# Reshaping a minibinder for a lipoyl-binding domain

The starting design was a 94-residue minibinder with three helices, set against a lipoyl-binding domain-containing protein from Betaproteobacteria.

Target sequence: MAHFVASPAAHAGEEESEGGKLTAAMPGKVNAVLAKAGETVSKDAPLMVMEAMKMKHAINAPGDGTSSEIFYGVGDQVQEGAPLLTFEAAAV

Starting binder: PSKRLERLKERVKEEVFRNVLKIWELIRRLFPEDDEDAKKLKKELYEVFEDFQDEVEKIESEKELRRAAERAQKKLAEIFERVLKVAEERRKNQ

A model of the two together, with the target as the first chain:
């Protein structure tokens, strides 16, 4: 209970929110897809840009790793909670 | 309006929007899908941000912008506290 406000933002390095998937926080439209399946990226690298409430915001890599599967393309409308892509964290 | 003011407007909108995202995500975690209380809280959140965006469009000074941002953040904090209160009350009734 005490941690629920801080969960998503306080866990910027969170590996996954649903089985290695990064999910949409709210309903929106995919503005850009920057990740490529199989591409290795660094923590905080932008993977996708979403547009919600007329604001663009990036979905960033939660750590070093690889995007393995991307479920949406530019212009797609997505529901809140929709899986956007799978992300495989690099072994430390 | 100056280039500095326009850049500041964008930064402030981004900051307020980040808080909107956090609260929206919290509602999604604490309430079932399609919950009526969650719908009302999300609608309030949307309206606060929409009104804030409209206000920012008309602002011509950094002082006015700061005050508008403070009002928006206060409204978001109030919604945040209501999210916690409603979620806790629902758990006590189970």

All structures and binding changes below came from a computational model of the interface, not from measurement.

Helix 1 made most of the contacts. Its F17 lay against target M26, A52, M53, M55 and H57, with K13, V20, L21 and W24 around the same methionine-rich patch. From helix 2, Y46 and F49 touched target M53, while K42 formed a salt bridge with target E80. Each mutant was built on the best design so far, called the baseline. Substitutions always refer to the binder.

## 1. E25K/E33R

With E25K/E33R, the complex was predicted to be far more stable. E25 had only grazed target A25, whereas K25 rested against target E16 and A25 and hydrogen-bonded to the backbone of target E14. Position 33 made no steady contact before or after. Replacing acidic side chains with basic ones probably suited this glutamate-rich surface. The mutant became the baseline.

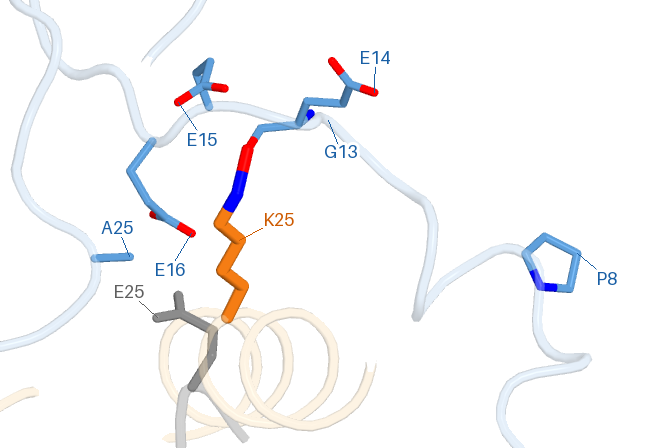
E25K near target E14, E15, E16 and A25, with the old side chain gray, the new one orange and target residues blue. Here and below, any dashes link polar atoms that lie close in one sampled model; only those that persist from model to model count as bonds in the text.

## 2. F17H/L76I

Under F17H/L76I, predicted recognition of the target deteriorated sharply. No reliable binding arrangement emerged. F17 had covered the methionine patch, and L76 on helix 3 had touched target F4. The smaller, more polar histidine was the likelier cause, although neither substitution was tested alone.

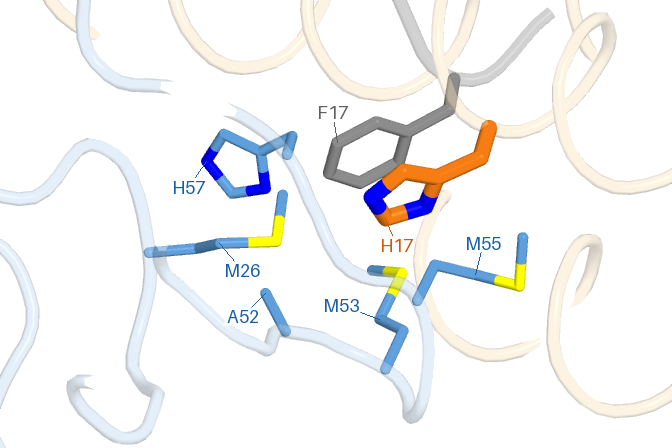
F17H beside target M26, A52, M53, M55 and H57.

## 3. N19R/W24F

For N19R/W24F, modelled binding got worse. R19 lost the asparagine's contact with target F4. F24 touched target A25, M26 and E80, but no longer M53. Lacking tryptophan's ring NH, it also gave up the hydrogen bond to the backbone of target A25, which may have contributed.

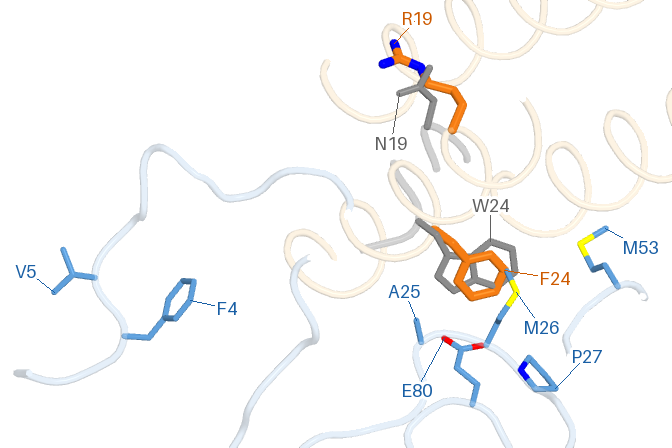
W24F and N19R with target F4, A25, M26, M53 and E80.

## 4. F17N/W24Y/R28Q

The F17N/W24Y/R28Q mutant was expected to bind far less tightly than the baseline. The model could not place it with confidence. It replaced both aromatic residues that contacted target M26 and removed the charge behind R28's salt bridges to target E16 and E80. Any of these changes could have mattered.

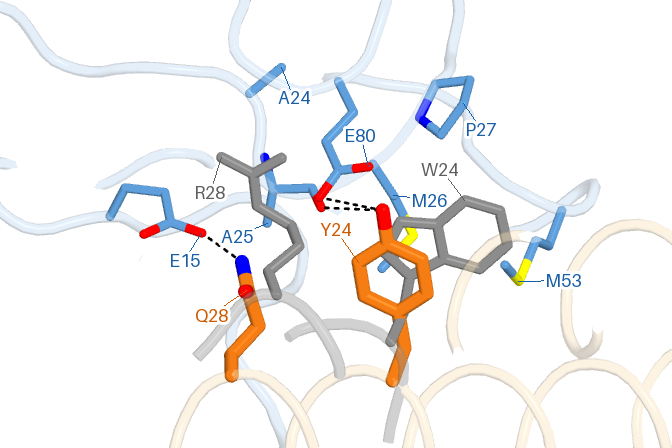
W24Y and R28Q near target A25, M26, M53 and E80.

## 5. V20A/R28K/Y46M

The binder carrying V20A/R28K/Y46M fell far below the baseline in predicted binding. Its position on the target was uncertain. V20 and Y46 had both leaned on target M53, so shrinking them may have left that methionine poorly covered. K28 kept the positive charge but had less reach than arginine.

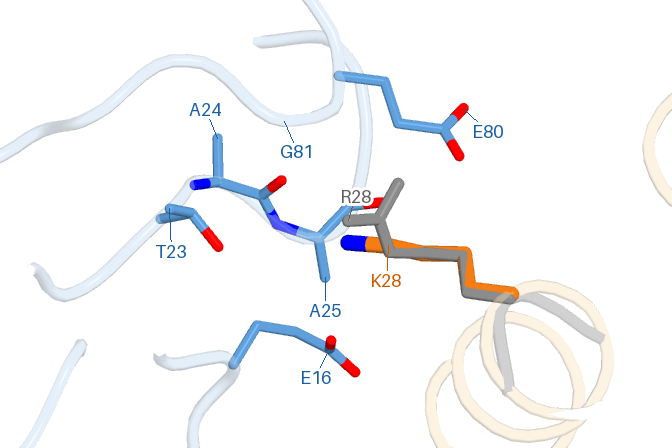
R28K, laid onto the earlier design's pose, near target E16, A25 and E80.

## 6. L21K/K22E/E70Q

Once the binder acquired L21K/K22E/E70Q, the modelled complex was much less stable. L21 had nestled against target M26 and H57, which K21 only brushed. E22 lost the lysine's contact with target H11, and position 70 stayed out of the interface. W24 also lost its backbone hydrogen bond to target A25. A charge at position 21 plausibly disturbed the hydrophobic packing.

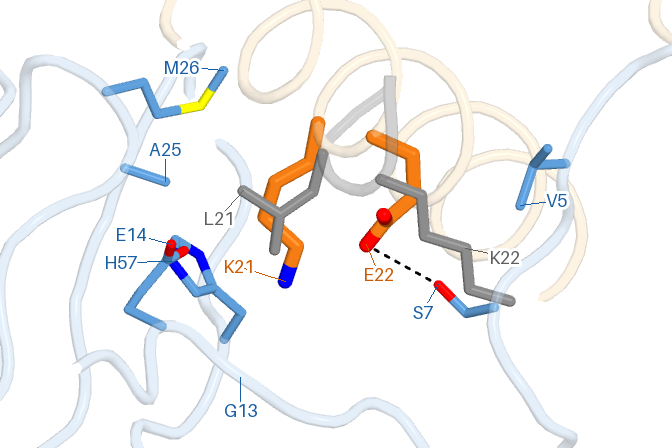
L21K and K22E with target S7, G13, A25, M26 and H57.

## 7. F17D/V20F/K25R

With F17D/V20F/K25R, recognition was predicted to deteriorate greatly. No dependable complex was found. Aspartate in place of F17 would bring a charge to the nonpolar patch, a probable penalty. This left open whether the bulkier F20 beside target M53, or R25 beside target E14, could be tolerated.

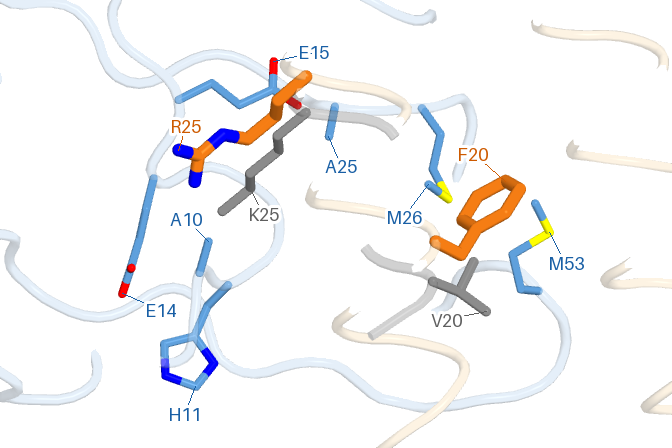
K25R and V20F near target E14, E15, A25, M26 and M53.

## 8. E14Q/K22G/F49M

In the case of E14Q/K22G/F49M, predicted binding got better. E14 had scarcely reached target M55, but the neutral Q14 lay against it and hydrogen-bonded to the backbone of target K56. M49 preserved the phenylalanine's contacts with target M53 and M55.

G22 made only light contact, yet its neighbors gained: N19 hydrogen-bonded to the backbone of target A9, I23 met target P8, and K25 met target A12. Removing the lysine may have let this target segment settle closer. All three substitutions entered the baseline.

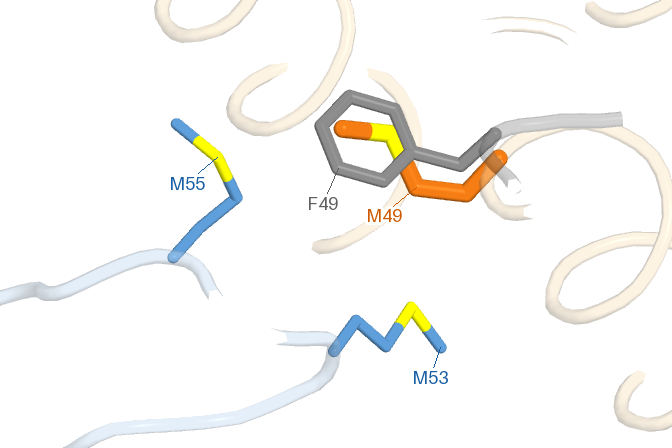
F49M beside target M53 and M55.

## 9. F17E/R33V/K42R

The F17E/R33V/K42R mutant was expected to bind much less tightly. It had no trustworthy placement on the target. R33 had lacked a steady partner, and R42 retained the charge with which K42 had paired with target E80. Suspicion therefore fell mainly on putting glutamate among the target's methionines.

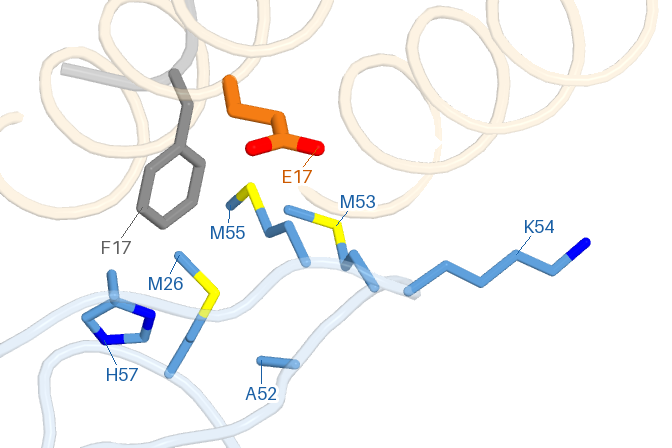
F17E among target M26, A52, M53, M55 and H57.

## 10. R18L/L21Y/E81K

The binder carrying R18L/L21Y/E81K roughly matched the baseline in predicted binding. Y21 kept the leucine's contacts with target M26 and H57 and exchanged target A12 for A25, suggesting room for an aromatic ring. L18 lost contact with target A9 and A12, while K81 lost a faint one with target F4. The baseline was retained.

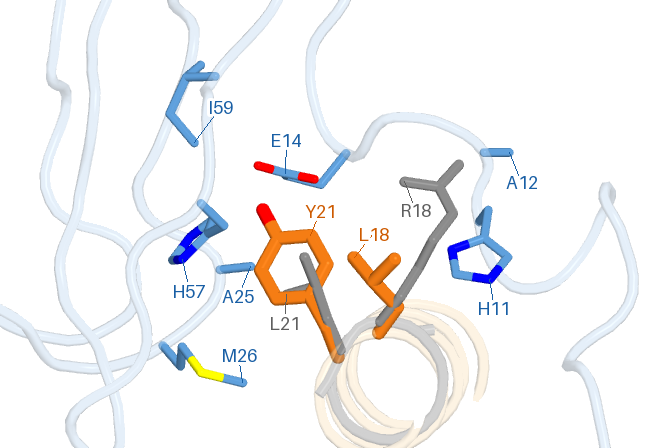
L21Y and R18L with target A12, A25, M26 and H57.

## 11. Q14M/N19S/A77G

Given Q14M/N19S/A77G, the complex was predicted to be less stable. M14 still touched target M55 but lost the hydrogen bond to the backbone of target K56. The shorter S19 lost the one to target A9, and G77 gave up a marginal contact with target V5. A new hydrogen bond from W24 to target E80 apparently did not compensate.

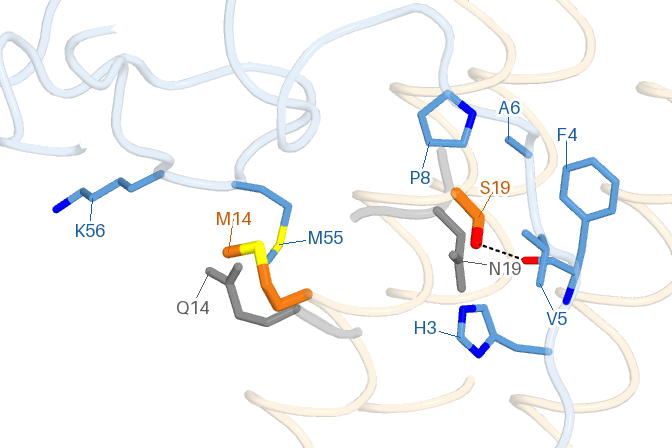
Q14M and N19S near target V5, P8, M55 and K56.

## 12. V12A/R28Y/K74R

After V12A/R28Y/K74R, modelled recognition improved. Position 28 traded its salt bridges for a ring that spread over target E16, A25, E80 and G81, with a hydrogen bond to target T23. Elsewhere, K25 paired with target E15 and F80 reached target V5, although Q14 lost its hydrogen bond. Positions 12 and 74 had no steady contacts, making Y28 the likeliest, though unproven, source of the gain. This mutant became the baseline.

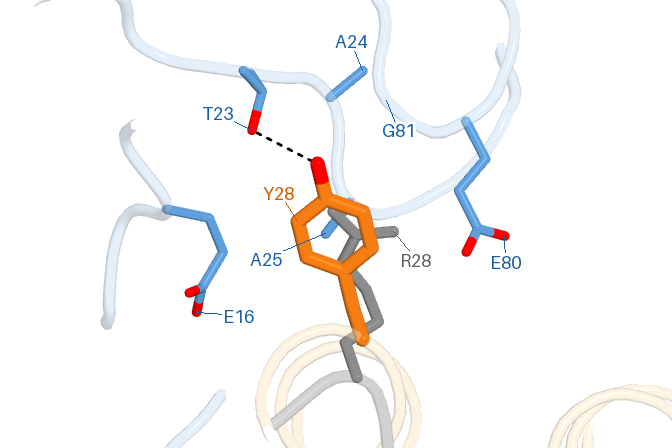
R28Y with target E16, T23, A25, E80 and G81.

## 13. R18M/Y28N/D51N

For R18M/Y28N/D51N, predicted binding stayed about where it was. N28 covered less surface than tyrosine but hydrogen-bonded to target E16 and the backbone of target A25, perhaps offsetting the loss. M18 only skimmed target A9 and A12, and position 51 remained without a partner. The baseline stood.

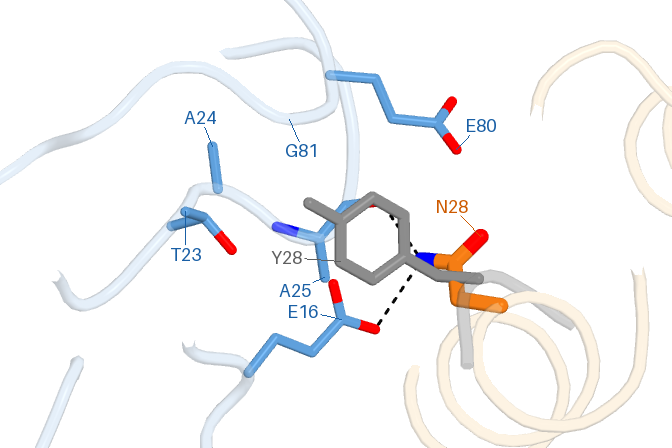
Y28N near target E16, T23, A25 and E80.

## 14. R18M/Y28N/E78K

The R18M/Y28N/E78K mutant was expected to bind about as tightly as the baseline. N28 made the same hydrogen bonds, and Q14 regained its bond to the backbone of target K56, while R29 lost its salt bridge with target E16. The charge reversal at position 78, which had no steady contact, brought no evident benefit. Nothing was carried forward.

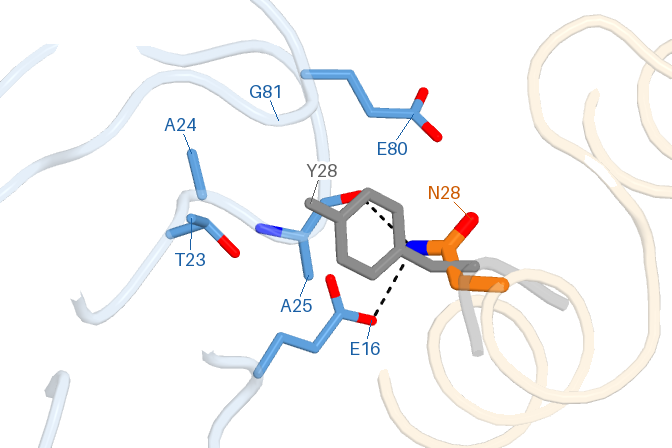
Y28N beside target E16, A25, E80 and G81.

## 15. N19F/W24M/Y28K

The binder carrying N19F/W24M/Y28K greatly underperformed the baseline in predicted binding. M24 kept only target M26, losing the tryptophan's contacts with target P27 and M53 and its hydrogen bonds to target A25 and E80. F19 still touched target P8 but lost the bond to target A9. K28 formed a salt bridge with target E18, which apparently could not repay these losses.

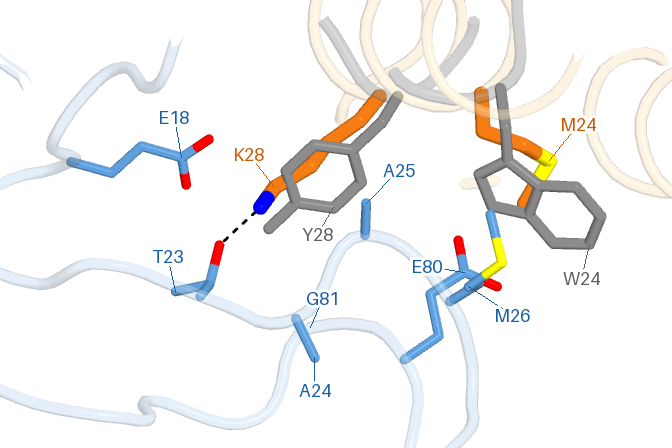
Y28K and W24M with target E18, T23, A25, M26 and E80.

## 16. K13L/Y28N

With K13L/Y28N, the modelled complex was about as stable as before. L13 rested on target M55 as the lysine had, suggesting that this contact needed only a hydrocarbon chain. N28 again replaced the ring's broad contact with hydrogen bonds to target E16 and A25. The baseline was unchanged.

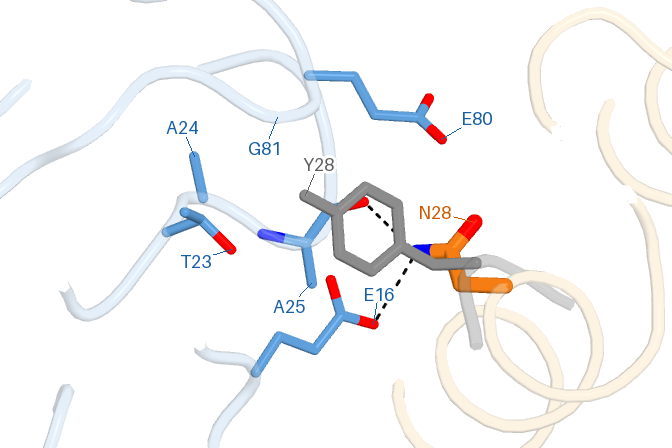
Y28N with target E16, T23, A24 and A25.

## 17. L21A/Y28T/Y46S

Under L21A/Y28T/Y46S, predicted recognition deteriorated severely. A21 and S46 hardly reached target M26 and M53, respectively, and T28 offered only a hydrogen bond to target E80. The binder shifted, and N19 and I23 lost contact with target P8. Shortening these side chains together probably removed too much supporting surface.

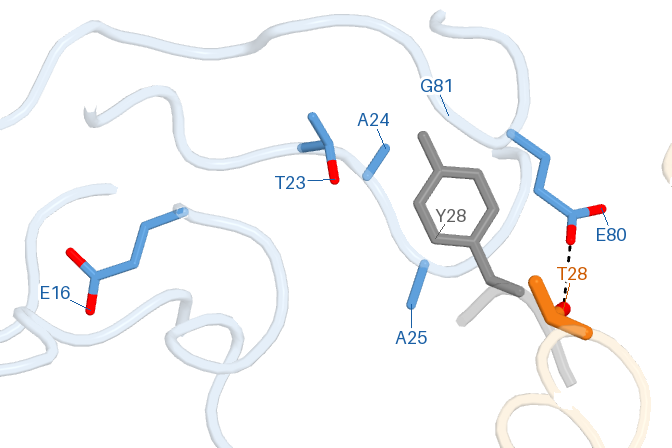
Y28T near target E16, T23, A25, E80 and G81.

## The final design

The best design overall was mutant 12, which combined V12A/E14Q/K22G/E25K/R28Y/E33R/F49M/K74R. It was predicted to bind far better than the starting design, with a confidently modelled interface.

Final binder: PSKRLERLKERAKQEVFRNVLGIWKLIYRLFPRDDEDAKKLKKELYEVMEDFQDEVEKIESEKELRRAAERAQRKLAEIFERVLKVAEERRKNQ

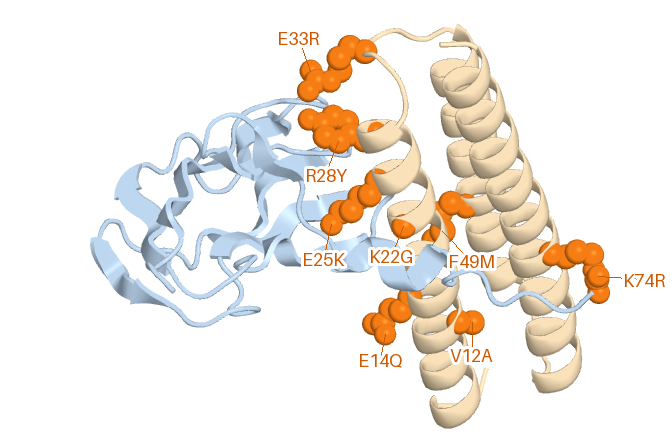
The final complex, with the target pale blue, the binder pale orange and side chains that differ from the start as orange spheres.

## What the target wants

The predictions favored a hydrophobic center over target M26, M53, M55 and H57. On the binder, this meant phenylalanine at 17, tryptophan at 24 for both packing and hydrogen bonding, and leucine or tyrosine at 21. V20, Y46 and M49 completed the cover of target M53.

Around that center, the predictions favored glutamine at 14, asparagine at 19 for the backbone of target A9, glycine at 22, and tyrosine or asparagine at 28. Basic residues suited the acidic rim: in the final design, binder K25, R29, R33 and K42 paired with target E15, E14/E16, E18 and E80, respectively.

The changes to avoid were polar or charged residues at binder position 17, lysine or alanine at 21, replacement of W24, and trimming of the side chains around target M53. Because every mutant combined substitutions, these preferences remained inferences about individual positions.